# Fitting a nanobody to the loops of a fungal lectin-like protein

A tryptophan set in a loop, between an asparagine and a glycine, is the most distinctive residue of this site on a concanavalin A-like lectin/glucanase from Glomeromycetes. The binder is a nanobody (VHH) of 116 residues. Nothing here has been assayed: every structure and every effect on binding is a model's prediction.

Target sequence: MTKHIVREWVELISDPISMGKQDQRVFEHADLPTVIDKLSVTIRLKIHNHEPNYATIFHKGTNTDIRTPILQLTPNKSKFHVRFTGNWGSNVGIEELDDGLVVNKWYHIAYTLSDPEKRLDIYVDGEWVGFYCIQNVKTQKVIFNNGPFYVGRSTTHHIGFSGEIWYDLNLQ

Starting nanobody: QLQLVESGGGLVQAGGSLRLSCTASGSTYSMGWFRQGPGKEREFVAYIFVSEGYTYYADSVKGRFTISRDNAKNTLYLQMNSLKSEDTAVYYCAASQDDSSSEYVWGKGTRVTVSS

The predicted pose of the binder on its target:
Amino acid sequence: MTKHIVREWVELISDPISMGKQDQRVFEHADLPTVIDKLSVTIRLKIHNHEPNYATIFHKGTNTDIRTPILQLTPNKSKFHVRFTGNWGSNVGIEELDDGLVVNKWYHIAYTLSDPEKRLDIYVDGEWVGFYCIQNVKTQKVIFNNGPFYVGRSTTHHIGFSGEIWYDLNLQ
Amino acid sequence: QLQLVESGGGLVQAGGSLRLSCTASGSTYSMGWFRQGPGKEREFVAYIFVSEGYTYYADSVKGRFTISRDNAKNTLYLQMNSLKSEDTAVYYCAASQDDSSSEYVWGKGTRVTVSS
């Protein structure tokens, strides 16, 4: 008997959305696919400038400590800051990547986080560019949450990005 | 050096209640309870982030256990209600000292035995 593994994908937009750093799109938890113990987010992103603050691309949660998932760009250089919340820290994840984004260029980005596999991975234009391994598989767990999914600024991560974005959610 | 001292363990009948305490000697960013049952590996029970008080529970204890913290006393609590024999374990307090550290500071543990 052959088993089929089916991933649930939700395409949230059909065309690019223009964003300024004070803009946001909000998706309520009940409108998103059910998350059990893993998630992935794929986006297409173009930034128009480098922000002098951390620039939030997406964030799920309503609390400063709760950020599974969160993707931000570092100040001035727009390097990926790829984080989540675990039961050992609210701001854990991939160390700073080597290169920042170039303004006015499209990037395809995949954020994948799995509690069963104890890892977070990030892909840029199909290439694996970073990972974080959860060290203690027995005690350390990813904290998932029922908060809204924000594209752009969120209630607790107040600065978004200026640019254009398409996004899909695969919350499994 | 941060030190964690647990107390409140003991013997209790199934269906009963018990409250554990853990006093920290210094600042903590987040704290939690873990447990190790006879012949089992240490497992997560409950966690709290100090600044905003957000809590998170293992599925096996949701609705029965409550984690809380008295910030003035630097003390973490675990209120355990509706205790079951499978809750029998050594309970450990753990703390993180910043928002991104992968290492816990551990207490020495306090024993809880649930009799039927």
């Amino acid at each position: 008997m052959t088993k089929h593994i089916v991933r649930e994908w939700v395409e949230l937009i059909s065309d690019p959305i223009s964003m300024g750093k004070q803009d946001q799109r909000v998706f309520e938890h009940a409108d998103l696919p059910t998350v059990i113990d893993k998630l992935s987010v794929t986006i297409r992103l173009k930034i128009h400038n480098h922000e002098p603050n951390y620039a939030t691309i997406f964030h799920k949660g309503t609390n400063t400590d709760i950020r599974t998932p969160i993707l931000q760009l570092t100040p001035n250089k727009s390097k990926f800051h790829v984080r989540f919340t675990g039961n050992w820290g609210s701001n854990v994840g991939i160390e700073e990547l080597d290169d920042g984004l170039v303004v006015n260029k499209w990037y395809h980005i995949a954020y994948t986080l799995s509690d069963p596999e104890k890892r977070l991975d990030i892909y840029v234009d199909g290439e694996w560019v970073g990972f974080y391994c959860i060290q203690n598989v027995k005690t350390q767990k990813v904290i998932f949450n029922n908060g809204p999914f924000y594209v752009g600024r969120s209630t607790t991560h107040h600065i978004g990005f200026s640019g254009e974005i398409w996004y899909d959610l695969n919350l499994q | 050096q941060l030190q964690l001292v647990e107390s409140g363990g003991g013997l209790v009948q199934a269906g009963g209640s018990l409250r554990l305490s853990c006093t920290a000697s210094g600042s903590t960013y987040s704290m939690g309870w873990f447990r190790q049952g006879p012949g089992k590996e240490r497992e997560f029970v409950a966690y709290i982030f100090v600044s905003e008080g957000y809590t998170y529970y293992a599925d096996s204890v949701k609705g029965r256990f409550t984690i809380s913290r008295d910030n003035a006393k630097n003390t973490l609590y675990l209120q355990m209600n509706s205790l079951k024999s499978e809750d029998t374990a050594v309970y450990y307090c753990a703390a993180s000292q910043d928002d991104s550290s992968s290492e816990y500071v551990w207490g020495k543990g306090t024993r809880v035995t649930v009799s039927s």

Numbering runs sequentially along each chain, with no antibody scheme, and residues belong to the binder unless marked as the target's. Each mutant is built on the current lead, initially the starting nanobody, and compared with it.

## Around the tryptophan loop

Is Y47V with F49N a favourable change for binding the target?

Prediction: No, highly unfavourable. In the current lead, Y47 hydrogen-bonds to the backbone of target N87 and rests against target W88, while F49 spans target D65, T85, G89, S90 and I143. The mutant has no reliable docked position, plausibly because so much aromatic surface is gone, though neither swap can be blamed alone.

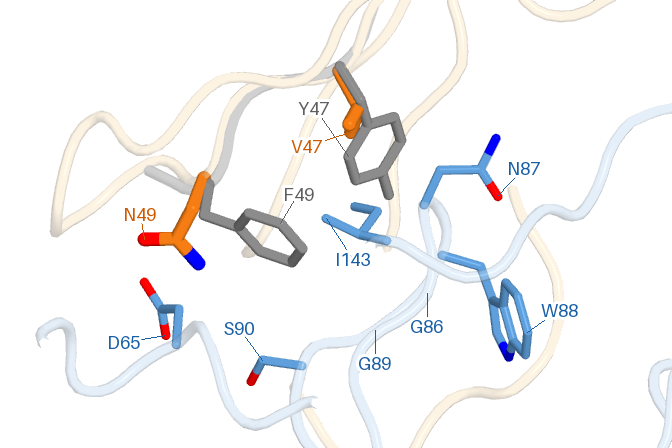
F49N and Y47V laid onto the earlier pose near target D65, N87, W88 and I143, with old side chains gray, new ones orange and target residues blue. These views use one predicted model apiece and draw its polar contacts as dashes; some don't hold up in repeat predictions, and the text doesn't count them.

If we introduce Y29R, E52D and Y54H, should we expect the binder to improve?

Prediction: No, expect a steep decline. Y29 hydrogen-bonds to target D65 and S90, E52 to target T64 and the backbone of target D65, and Y54 leans on target I66. With all three replaced, the model cannot place the nanobody with confidence.

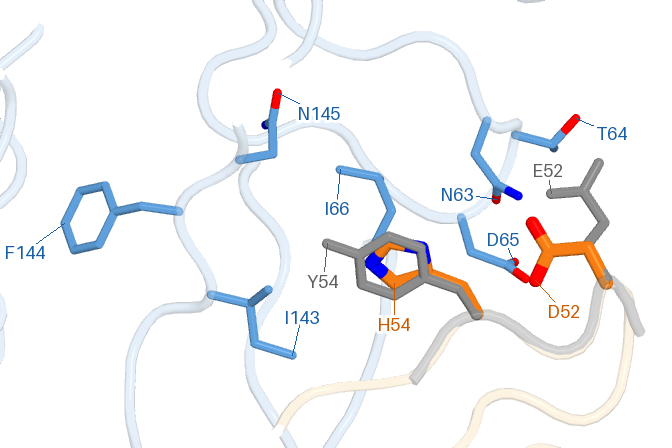
E52D and Y54H laid onto the earlier pose beside target N63, T64, D65 and I66.

Does binding get worse or better with D99H and S102M?

Prediction: Much worse, most likely. D99 pairs its backbone with that of target S90 and N91, and the backbone of S102 bonds to target Q140. New side chains could in principle keep such bonds, so the contacts do not explain why no dependable complex emerges.

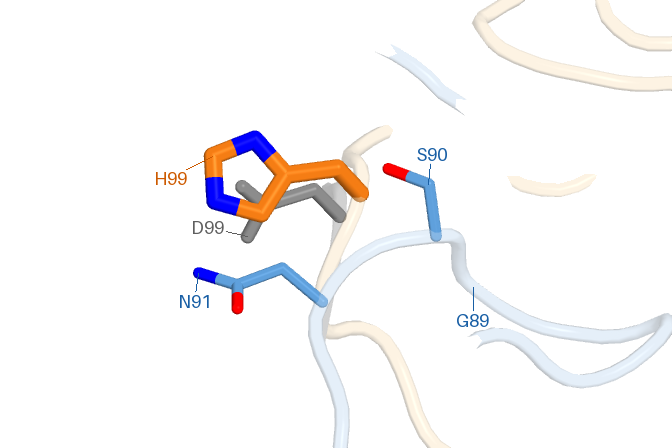
D99H beside target G89, S90 and N91.

What would you expect S100D, S102F and Y104T to do to the strength of binding, if anything?

Prediction: Probably weaken it greatly. S100 only grazes the target and S102 bonds through its backbone, but Y104 hydrogen-bonds to target N87 and lies against target W88 and Q140. Threonine lacks that reach, which may be why the mutant finds no convincing fit.

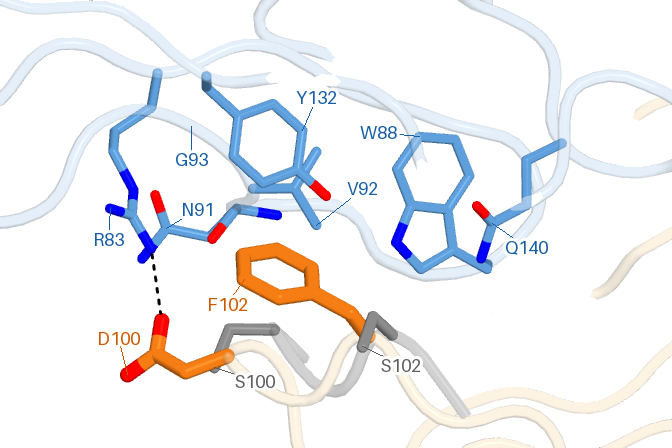
S102F and S100D among target R83, W88, N91 and Q140.

Assume Y56I, S96W and D99Y are introduced. Is binding predicted to drop?

Prediction: Yes, sharply. Y56 covers target I143, S96 bonds to the backbone of target W88, and D99 lies along target N91. The mutant's placement is uncertain; a bulky tryptophan at 96 may crowd the target loop.

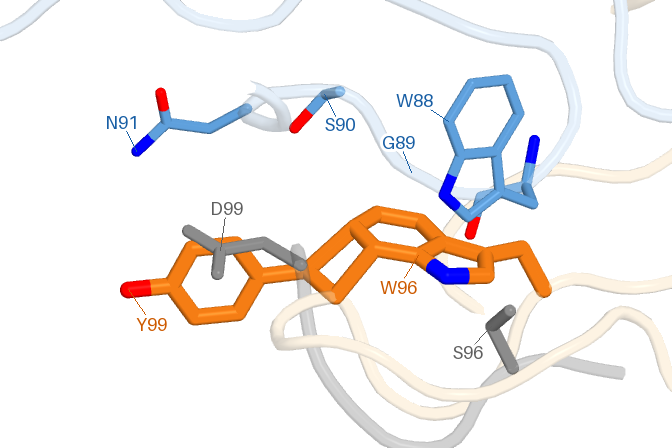
D99Y and S96W along target W88, G89, S90 and N91.

Could you say whether Y47F, S100T and S101R together favour binding?

Prediction: No, they are strongly unfavourable. Phenylalanine lacks the hydroxyl that Y47 offers the backbone of target N87. S100 merely brushes target R83, N91 and V92, as S101 does target W88. These modest contacts leave it unclear why the model loses confidence in the complex.

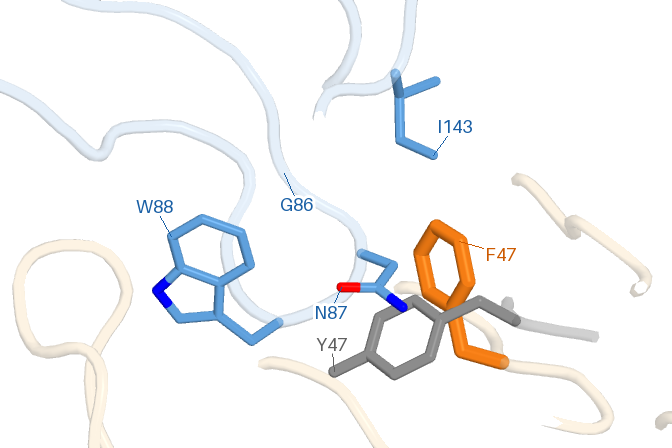
Y47F near target G86, N87, W88 and I143.

Should we expect an improvement from Y29G, S30K and Y56R?

Prediction: No, expect a large decline. The swaps remove the rings beside target S90 and I143 and put a long, charged lysine where S30 skims target W88. No trustworthy arrangement results, and any of the three could contribute.

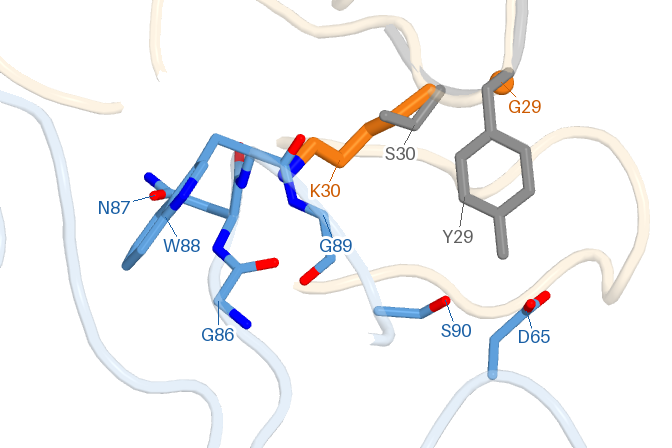
Y29G and S30K laid onto the earlier pose near target D65, W88 and S90.

## The aspartate loop and its surroundings

Can you tell whether binding gets worse or better with Y47V and E52S?

Prediction: Better, most likely. E52 holds a negative charge close to target D65, whereas the neutral S52 hydrogen-bonds to that aspartate and stays against target N63. V47 still touches target N87, but gives up the hydrogen bond there and the contact with target W88. Relief of charge repulsion is a plausible source of the gain. Both swaps join the current lead.

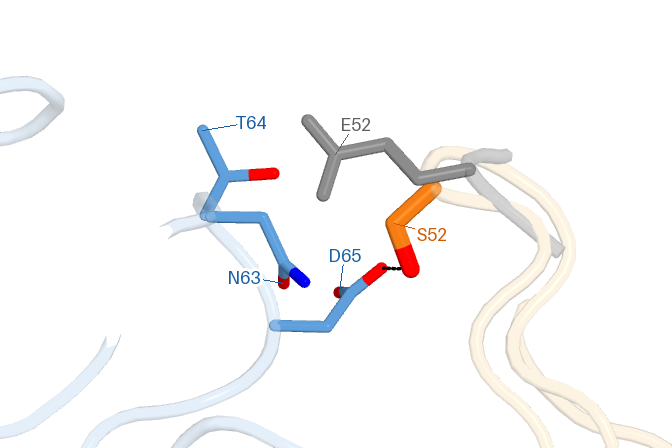
E52S beside target N63, T64 and D65.

What, if anything, should Y54L and Y104V do to binding strength?

Prediction: Probably weaken it severely. L54 keeps the contact with target I66, but V104 loses the bond to the backbone of target N87 and hardly reaches target W88. S52 also slips off target N63. The contacts suggest that the missing ring at 104 is the costlier loss.

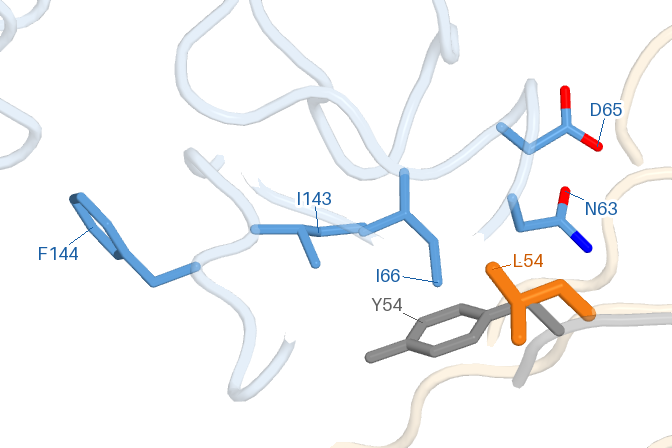
Y54L near target N63, I66 and I143.

With S51F, S52D and S96G in place, is binding predicted to drop?

Prediction: Yes, it is predicted to drop. F51 gains contact with target D65, and G96 loses a faint touch on target W88. D52 brings negative charge back beside target D65, and that repulsion may outweigh the new packing.

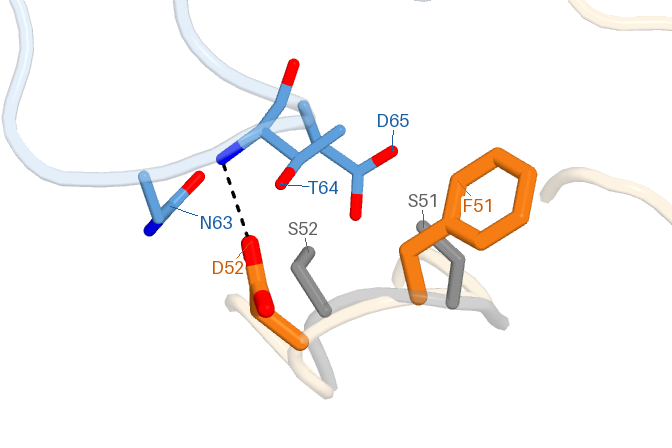
S52D and S51F beside target N63, T64 and D65.

Is the combination of Y54E, S102L and E103W favourable for binding?

Prediction: No, very unfavourable. E54 stays on target I66 and adds a hydrogen bond to target N63, but L102 loses the backbone bond to target Q140, and W103 finds no lasting partner. S52 also parts from target N63, and D99 from target S90, suggesting a disturbance across the interface.

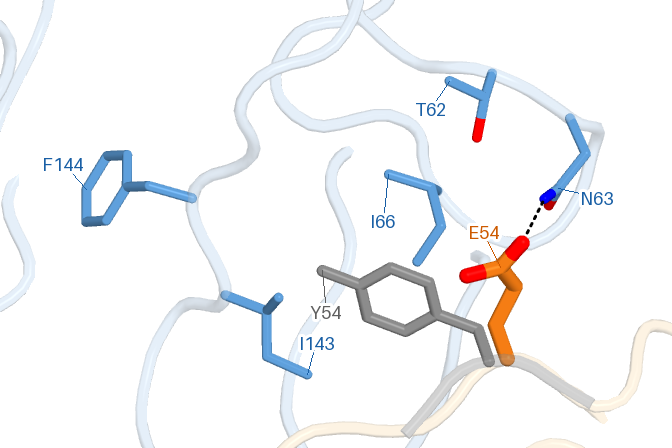
Y54E among target N63, I66 and I143.

If we introduce S30M, Y56F and D99Y, should the binder improve?

Prediction: No, expect no meaningful change. M30 spreads over target N87, W88 and G89, F56 stays on target I143, and Y99 trades backbone pairing for a hydrogen bond to target R67. S100 gains a bond to target N91, while F49 and S52 lose some packing. Gains and losses seem to cancel, and the swaps are not kept.

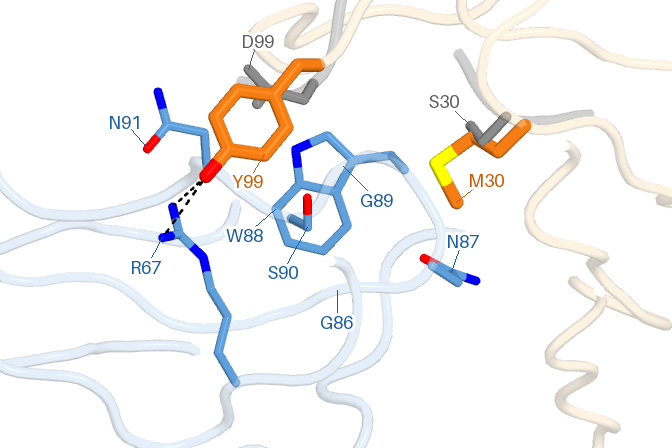
D99Y and S30M near target R67, N87, W88 and N91.

## The isoleucine patch and both flanks of the tryptophan

Is binding worse or better in the F49M, Y56L and S96G mutant?

Prediction: Far worse, most likely. F49 and Y56 both meet target I143, and F49 also reaches target D65, T85, G89 and S90, whereas S96 makes little contact. The mutant cannot be docked reliably, which suggests that hydrophobic chains are no substitute for flat rings here.

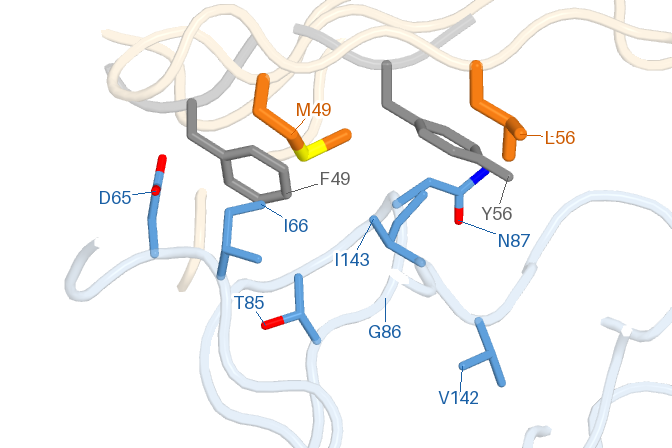
F49M and Y56L near target D65, I66, T85 and I143.

What would you expect Y56V and S100Y to do to binding?

Prediction: Probably weaken it. V56 still meets target I143, and Y100, like the serine before it, only skims target R83, N91 and V92. The contacts show no clear cause, though valine may cover the isoleucine less fully than a ring does.

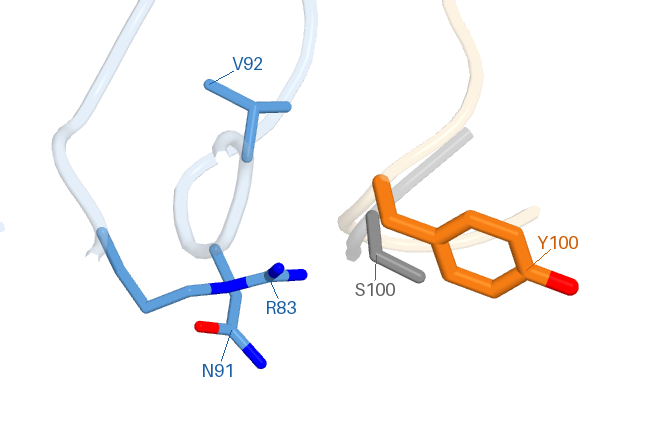
S100Y beside target R83, N91 and V92.

Assume Y56F, S102P and Y104F are introduced. Is binding predicted to drop?

Prediction: No, it is predicted to rise. F104 gives up the tyrosine's hydrogen bond but nestles against target N87, W88 and T139, so the ring seems to matter more than the hydroxyl. P102 keeps the backbone bond to target Q140 and may stiffen its own loop, while F56 remains on target I143. Elsewhere, S96 settles against target W88 and W106 against target T139, though F49 leaves target S90. All three swaps enter the current lead.

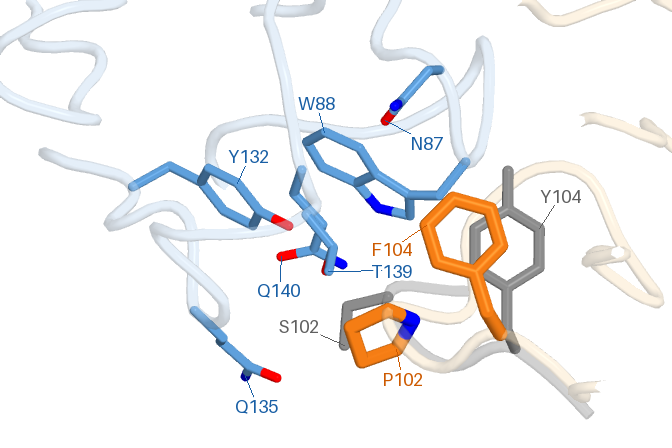
Y104F and S102P among target N87, W88, T139 and Q140.

Should we expect S52L and F56W to improve the binder?

Prediction: No, expect a decline. W56 reaches target K141 as well as I143. L52 still touches target N63 and D65 but makes no hydrogen bond to the aspartate, and a greasy side chain probably suits that charged neighbour poorly.

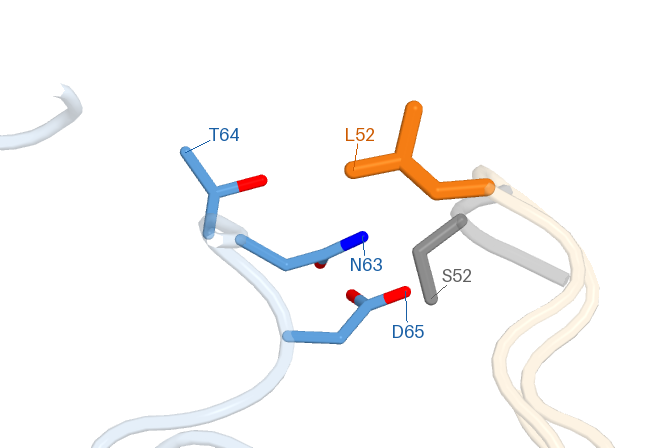
S52L beside target N63, T64 and D65.

Do Y29N, F56M and F104I make binding worse or better?

Prediction: Much worse, most likely. N29 loses the tyrosine's hold on target D65, G89 and S90, while M56 stays on target I143. I104 touches target W88 and Q140 but no longer target N87 or T139. The whole nanobody shifts, making and breaking other contacts, so the cause is hard to localise.

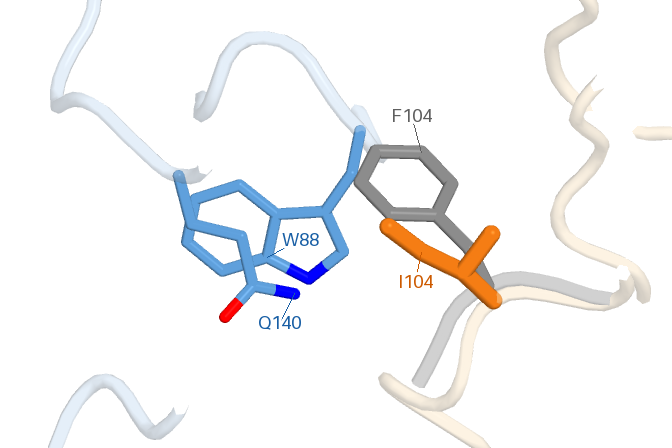
F104I near target W88 and Q140, with the old binder laid onto the new pose.

Are Y29T, F56Y and S96G together a favourable change for binding?

Prediction: Yes, favourable. T29 stays against target G89 without the hydrogen bonds to target D65 and S90, Y56 covers target I143, and G96 all but lets go of target W88. F49 regains target S90, F44 leaves target N87, and D99 exchanges its backbone pairing for contact with target V92. With so much bonding lost, the contacts do not readily explain the gain. The swaps are carried forward.

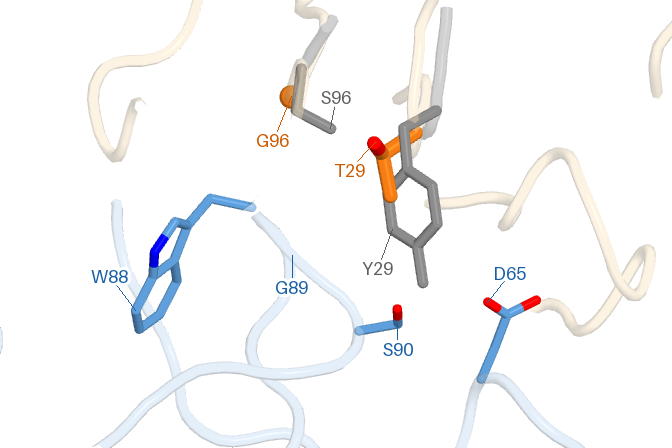
Y29T and S96G near target D65, W88, G89 and S90.

## The whole interface

That mutant is the best design overall, predicted to be far better than the start. It carries Y29T, Y47V, E52S, S96G, S102P and Y104F, with position 56 back to tyrosine, and its interface is modelled with confidence.

Final nanobody: QLQLVESGGGLVQAGGSLRLSCTASGSTTSMGWFRQGPGKEREFVAVIFVSSGYTYYADSVKGRFTISRDNAKNTLYLQMNSLKSEDTAVYYCAAGQDDSSPEFVWGKGTRVTVSS

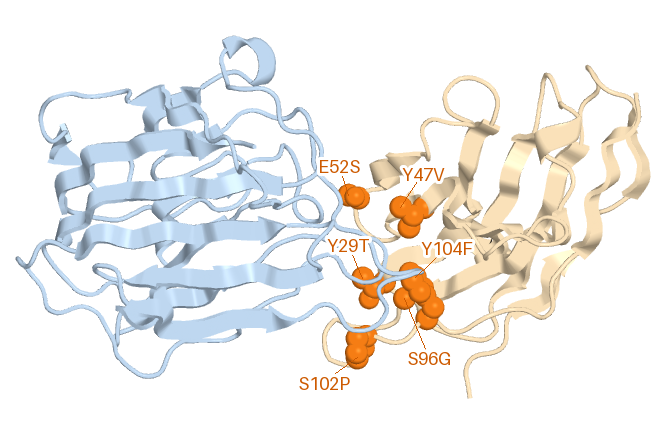
The final complex, with the target pale blue, the binder pale orange and side chains that differ from the start as orange spheres.

What does this target want from a binder? Every mutant combines swaps, so preferences at single positions are inferences. The predictions favour an aromatic set: F49 across target D65, I66, T85, S90 and I143, Y54 on target I66, tyrosine or phenylalanine at 56 on target I143, and F104 against target N87, W88 and T139.

Beside target D65, they favour a small, neutral hydrogen-bonding residue such as S52. Compact residues suffice at 29, 47 and 96 in the final combination, and proline at 102 preserves the backbone bond to target Q140. In support, F34 and W106 meet target T139, F44 meets target K141, and E41 forms a salt bridge with target K138, although no mutant tests these positions.

The predictions argue against an acid or a leucine at 52, a large hydrophobic residue at 102, and non-aromatic replacements for the rings at 49, 54, 56 and 104.